# Fitting a nanobody to an acyl carrier protein

An acidic protein surface poses a chemical problem: its carboxylates are well solvated, and a binder that covers them must replace the water it removes while also fitting the nonpolar side chains in between. The target here, an acyl carrier protein from Flavobacterium, offers such a surface along its helices and an adjoining loop.

Target sequence: MNKQETIQELKAIVKPYILNQEAFDSLTEDTDFINDLKINSANLVDVILDIEEKYNILIDNESMERMINVKAAMAIIETKLAEKSSESPEK

Starting nanobody: EVQLVESGGGLVQPGGSLRLSCAASGGTSRRLTLGWFRQAPGKEREFVAAILIRRGLTAYADSVKGRFTISADNSKNTAYLQMNSLKPEDTAVYYCAKIDRYGNNDWGQGTLVTVSS

Computed backbone of the complex, before any changes:
């Protein structure tokens, strides 16, 4: 997974929800969604849904709780993509 | 426009529990997110908890994590807020909301929760 490309993709995903343009313009891996970008906690669910649609993955509540900044989001995406690729249709 | 039917408020002693419910009708969406905000006298309305009905994805304010649990019955478009370990500081009017992605929430009429001895 290309880190720089993923950062740009995440930047596009969060753009409709941010309230701090300065932090958005200066976005880094350490940028916090709520505290830095000022994304409303009520809309965090919508951010998750947009990520799921972009990458065709499913993000559970445990992962959502850990998704505090851009770095964490990238790690969760990478993990969920790996699970999707190795998941057998056992069911 | 969605209609929100709230219930479950009341008077309870500190340490007690209450369960609020909020049923949404008239609006259908894959992104139906219901939640609660609360407003204590003299304070601004604050976020409490939200749930995406179809997926059960949840978000909580830090002040209620571990004490409040939001859940959903997808078949009824209904969210439930289980409030445990209630404190006098939880006293407020609790407003159910259909949470809008762009901030144009639909609001219920509000339910008074009073926590006092």
């Amino acid at each position: 997974m290309n880190k720089q490309e993923t950062i740009q993709e995440l930047k596009a995903i969060v753009k409709p929800y941010i309230l701090n343009q300065e932090a958005f313009d200066s976005l880094t891996e350490d940028t916090d969604f709520i505290n830095d970008l000022k994304i409303n906690s009520a809309n965090l669910v919508d951010v998750i849904l947009d990520i799921e649609e972009k990458y065709n993955i499913l993000i559970d509540n445990e992962s959502m709780e850990r998704m505090i900044n851009v770095k964490a989001a990238m790690a969760i995406i990478e993990t969920k993509l790996a699970e999707k690729s190795s998941e057998s249709p056992e069911k | 426009e969605v209609q929100l039917v709230e219930s479950g408020g009341g008077l309870v002693q500190p340490g007690g529990s209450l369960r609020l419910s909020c049923a949404a009708s008239g609006g259908t969406s894959r992104r139906l997110t219901l939640g609660w905000f609360r407003q204590a006298p003299g304070k601004e309305r604050e976020f409490v908890a939200a749930i995406l009905i179809r997926r059960g994805l949840t978000a909580y304010a830090d002040s209620v994590k571990g004490r409040f649990t939001i859940s959903a019955d997808n078949s009824k478009n209904t969210a439930y807020l289980q409030m445990n370990s209630l404190k006098p500081e939880d006293t407020a009017v609790y407003y159910c909301a259909k949470i809008d992605r762009y901030g144009n929430n639909d609001w219920g009429q509000g339910t008074l929760v009073t926590v006092s001895s």

All structures and binding outcomes here are computational estimates, and none has been measured. Residues are numbered sequentially along each chain, without an antibody numbering scheme. Each variant is made from the running best and compared with it.

## 1. L57F

Binder L57, in CDR2, rests against target V45, I48 and D60. With phenylalanine here, predicted engagement of the target wanes. No reliable pose emerges, so poor accommodation of the rigid ring is only an inference.

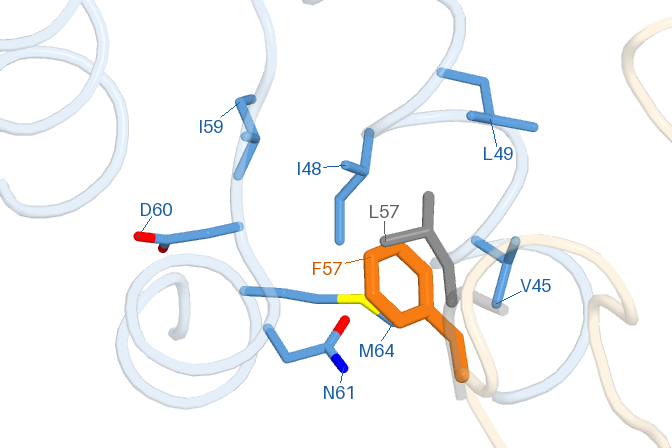
L57F near target V45, I48 and M64, with the old side chain gray, the new one orange and target residues blue. Only one of the repeated predictions is pictured each time, with dashes for its possible hydrogen bonds; only those that persist from model to model count as bonds in the text.

## 2. A59L and R101Y

Binder A59, in CDR2, grazes target S41 and M64. R101, in CDR3, hydrogen-bonds to target Y17, lies against D46 and forms a salt bridge with D50. Carrying both swaps, the binder is expected to attach less firmly. Its placement is uncertain, and either added bulk or lost charge could be responsible.

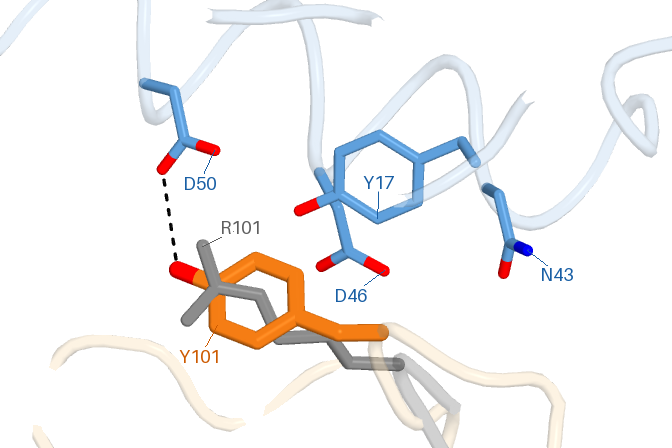
R101Y near target Y17, D46 and D50.

## 3. L52K

Binder L52, in CDR2, contacts target L49. Per the model, L52K probably lowers affinity. The complex is not confidently placed; a long, charged side chain may fit badly beside the target's leucine.

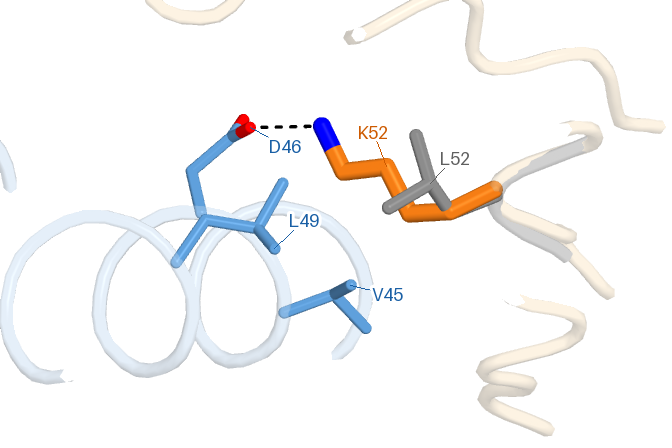
L52K near target V45, D46 and L49.

## 4. R31L

Binder R31, in CDR1, forms salt bridges with target D46, D50 and E53 and leans on L49. R31L is a predicted affinity-reducing change, with no dependable pose. Leucine can supply nonpolar contact, but presumably cannot replace a cation among these carboxylates.

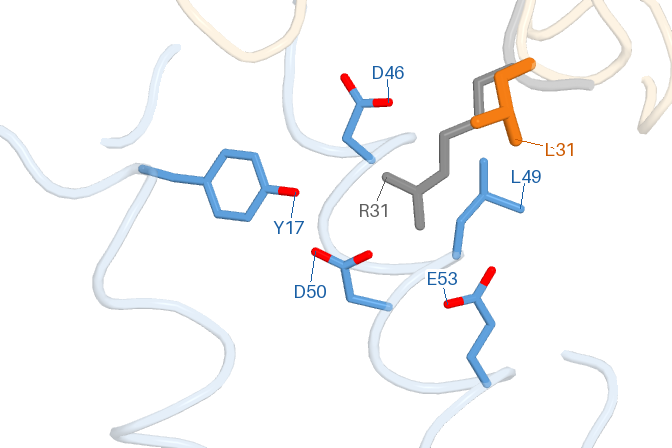
R31L, overlaid on the earlier design's pose, near target D46, D50 and E53.

## 5. L57S and R101I

These swaps replace the leucine against target V45 and I48 and the arginine paired with target D50. With both installed, the design is predicted to be an inferior binder. No clear pose results, and the loss of nonpolar surface cannot be separated from the loss of charge.

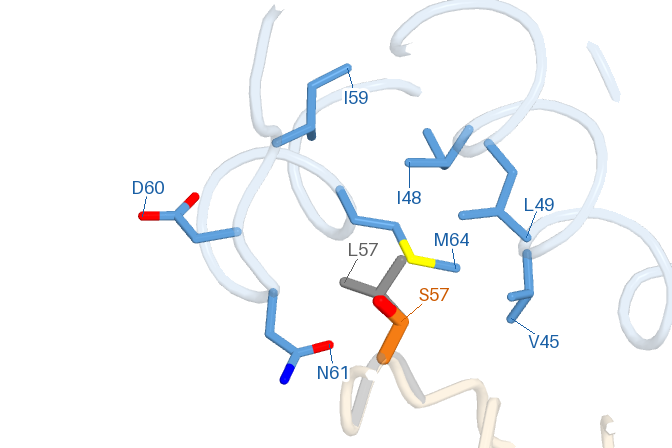
L57S, overlaid on the earlier design's pose, near target V45, I48 and M64.

## 6. R31P

Proline now replaces the arginine facing target D46, D50 and E53. Modelled engagement weakens, and the binder finds no convincing position. Proline may constrain the loop, but the missing charge, shared with R31L, is the simpler explanation.

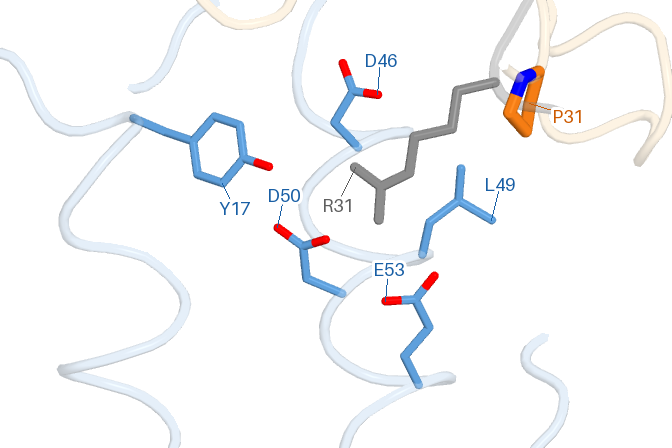
R31P, overlaid on the earlier design's pose, near target D46, D50 and E53.

## 7. R101L

The arginine that reaches target Y17, D46 and D50 is swapped on its own. Carrying R101L, the binder is predicted to hold less firmly. The pose is again uncertain, but this variant isolates position 101 and suggests that a hydrocarbon cannot stand in for its polar interactions.

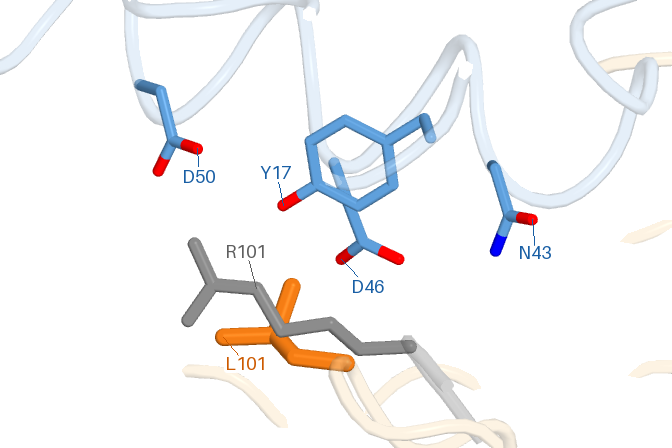
R101L near target Y17, D46 and D50.

## 8. L52D

Aspartate replaces the binder leucine that touches target L49. Per the model, L52D probably boosts affinity greatly, and this variant becomes the running best.

D52 still touches L49, while new contacts appear elsewhere. Binder T33 meets target V45 and hydrogen-bonds to D46, and framework F37 reaches target A42. Since D52 forms no salt bridge, its more compact side chain may simply let the binder settle closer to the helix.

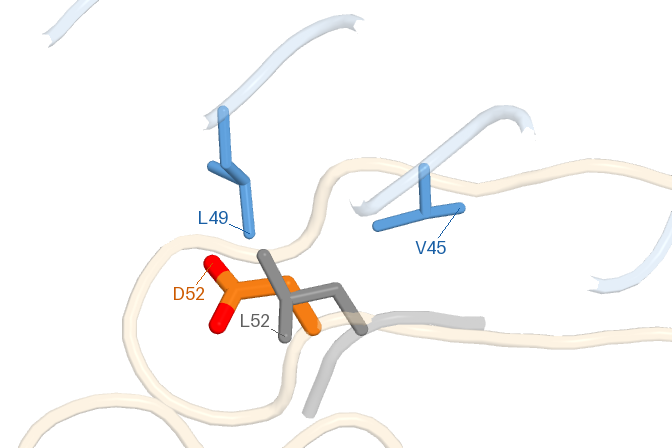
L52D near target V45 and L49.

## 9. L57I

In the new running best, binder L57 nestles among target V45, I48, L49, N61 and M64. L57I is computed to be an affinity-reducing change. Isoleucine keeps V45, I48 and M64 but loses L49 and N61. The side chains are isomers, so branching closer to the backbone probably spoils the fit.

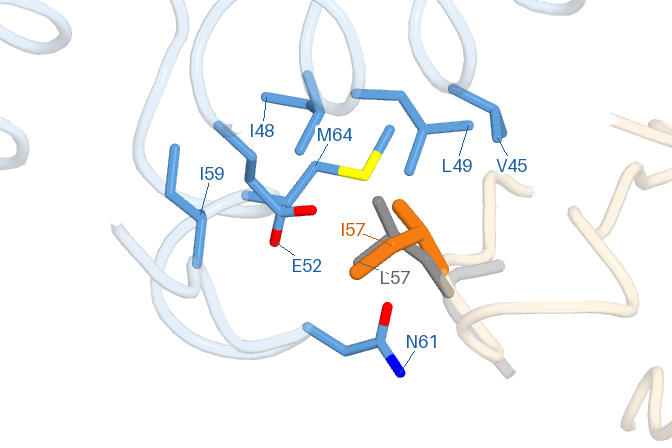
L57I near target V45, I48, L49, N61 and M64.

## 10. T58N

Binder T58, in CDR2, hydrogen-bonds to target N61 through both backbone and side chain. With T58N installed, the design is predicted to be a roughly equivalent binder, and the swap is not kept. Only the backbone bond survives, suggesting that the side-chain bond contributes little.

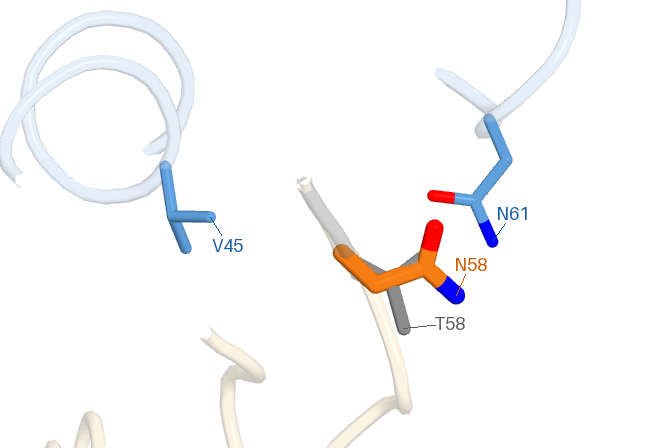
T58N near target V45 and N61.

## 11. A59Y and R101K

Binder A59 brushes target S41, V45 and M64, while R101 lies against target Y17 and pairs with D50. Predicted engagement by this variant falls sharply, leaving no trustworthy pose. Lysine preserves the charge, so either arginine's geometry matters, or tyrosine crowds position 59, or both.

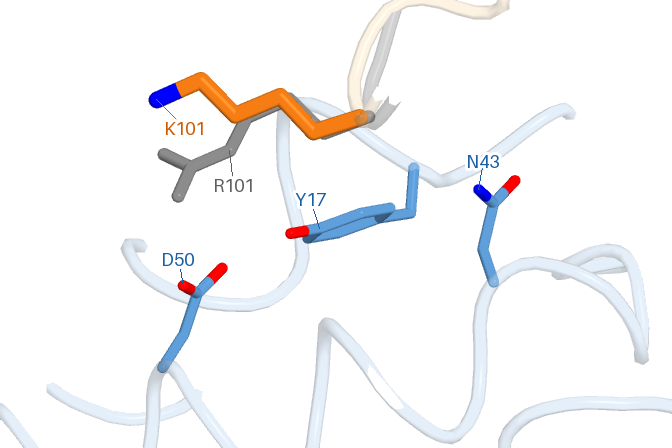
R101K, overlaid on the earlier design's pose, near target Y17, N43 and D50.

## 12. R30S and L57I

Binder R30, in CDR1, has no steady target contact, whereas L57 sits among target V45, I48, L49, N61 and M64. Carrying both swaps, the binder is expected to attach less firmly. S30 makes no steady contact either, and I57 again loses L49 and N61. L57I alone could account for the result.

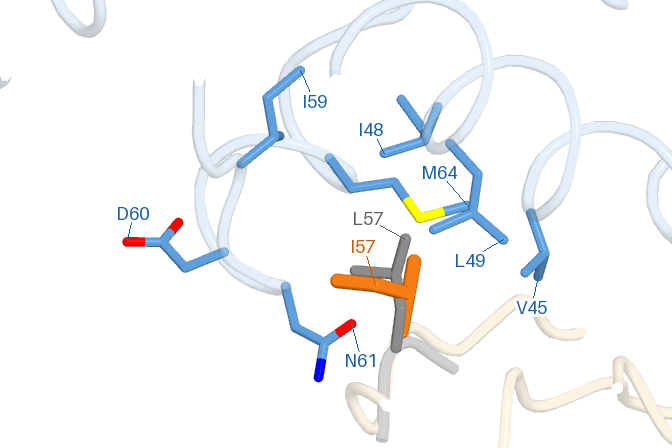
L57I near target I48, L49, N61 and M64.

## 13. D52G and T58V

Binder D52 touches target L49, and T58 hydrogen-bonds to target N61. Per the model, the pair probably raises affinity, and this variant becomes the running best, carrying both swaps forward.

G52 only grazes target V45, binder R55 now lies against target L49, and V58 retains the backbone bond to N61. Neither swap can be credited alone. The result does show that the model needs no negative charge at 52, and it fits the idea that a small residue there leaves useful room.

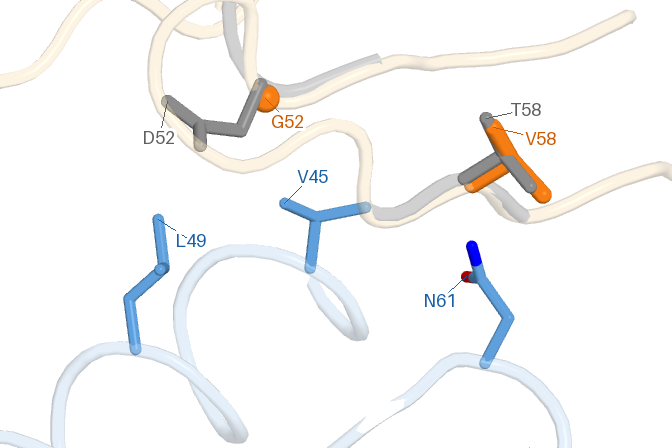
T58V and D52G near target V45, L49 and N61.

## 14. R31S and D100N

Besides its salt bridges and its contact with target L49, binder R31 now hydrogen-bonds to the backbone of target D46. Binder D100, in CDR3, skims target N43. The pair is predicted to be a strongly affinity-reducing change.

S31 has no steady contact, while N100 still skims N43. Binder A50, I99 and R101 gain contacts with target A42, N43 and P16, respectively, without compensating. Given the earlier swaps at 31, losing the arginine is the likelier cause.

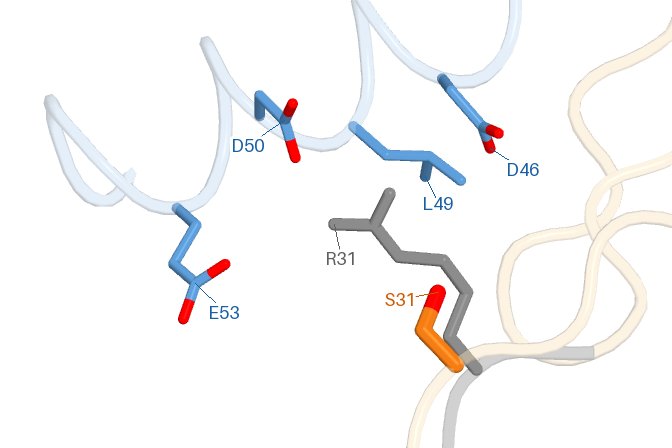
R31S near target D46, L49, D50 and E53.

## 15. G56S and I99K

Binder G56, in CDR2, makes a backbone hydrogen bond to target N61. I99, in CDR3, lightly touches target A42, N43 and D46. With both swaps installed, the design is predicted to be a far inferior binder.

S56 keeps its bond, K99 hydrogen-bonds to N43, and binder T33 gains packing against D46. However, R101 loses target Y17 and D50, and R31 loses its bond to the D46 backbone. The lysine may displace the nearby arginines, although a role for G56S cannot be excluded.

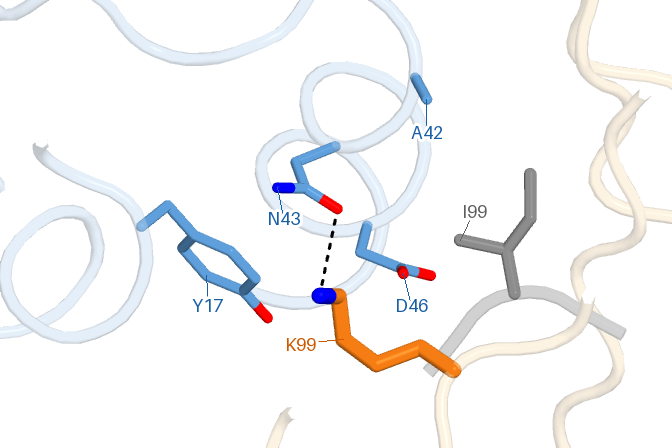
I99K near target Y17, A42, N43 and D46.

## 16. Y102M

Binder Y102, in CDR3, rests on target P16. With methionine, modelled engagement persists essentially unchanged, and the running best stands. M102 only brushes P16, while the backbone of binder D100 gains a hydrogen bond to target N43. The ring's contact is probably minor or offset by that bond.

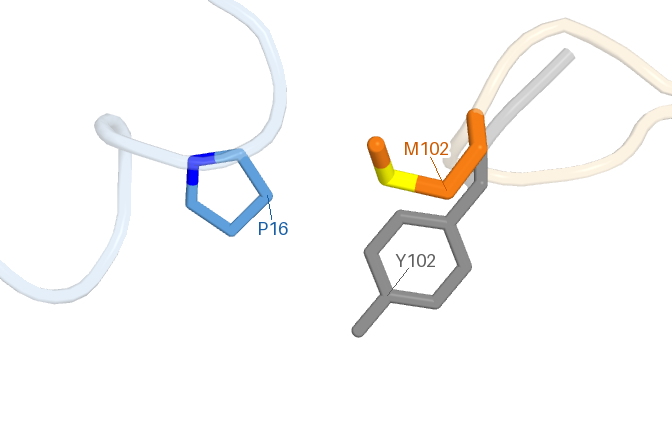
Y102M near target P16.

## 17. L57Y

Binder L57 now contacts target I48, L49, D60, N61 and M64. Carrying L57Y, the binder is predicted to attach much less firmly.

Tyrosine loses N61 but hydrogen-bonds to target E52 and the backbone of I59, while binder R55 loses its own bond to that backbone. The larger side chain apparently competes with its neighbour. As with the other swaps at 57, leucine's shape seems hard to replace.

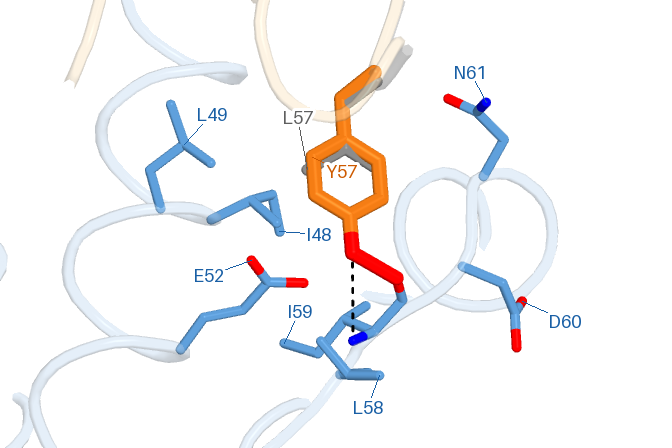
L57Y near target I48, L49, E52 and I59.

## What the target asks of a binder

The best design overall is variant 13, which differs from the start by L52G and T58V. It is predicted to bind far better, with a confidently modelled interface.

Final sequence: EVQLVESGGGLVQPGGSLRLSCAASGGTSRRLTLGWFRQAPGKEREFVAAIGIRRGLVAYADSVKGRFTISADNSKNTAYLQMNSLKPEDTAVYYCAKIDRYGNNDWGQGTLVTVSS

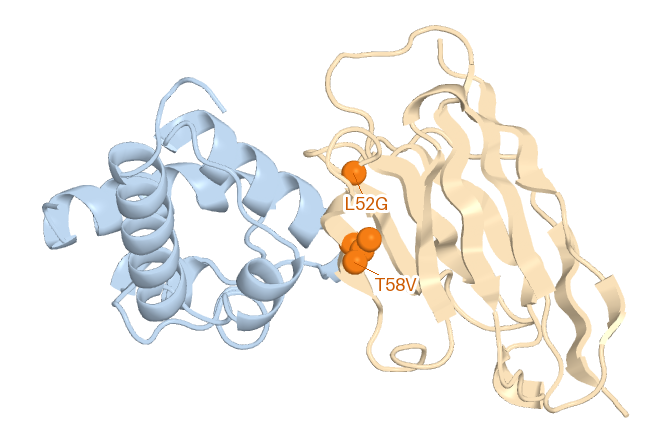
The final complex, with the target pale blue, the binder pale orange and side chains that differ from the start as orange spheres.

The predictions favor arginines facing the target's carboxylates: binder R31 for D46, D50 and E53, and R101 for D50. Binder R55 likewise pairs with target E52, though it is never swapped. They favor leucine at binder position 57, against target I48, L49 and M64, and a small residue at 52. With that room, binder T33 meets target V45 and D46, and F37 joins F47 at target A42. Binder positions 56 and 58 hold target N61 through their backbones, and the side chains at 58 and 102 appear tolerant of change.

The predictions disfavor removing the arginine at 31 or 101 and reshaping the side chain at 57. Bulk at 59 and lysine at 99 are suspect, though neither is tested alone. Positive charge seems useful only where it meets a carboxylate, and new hydrogen bonds appear to be a poor trade when they displace existing ones.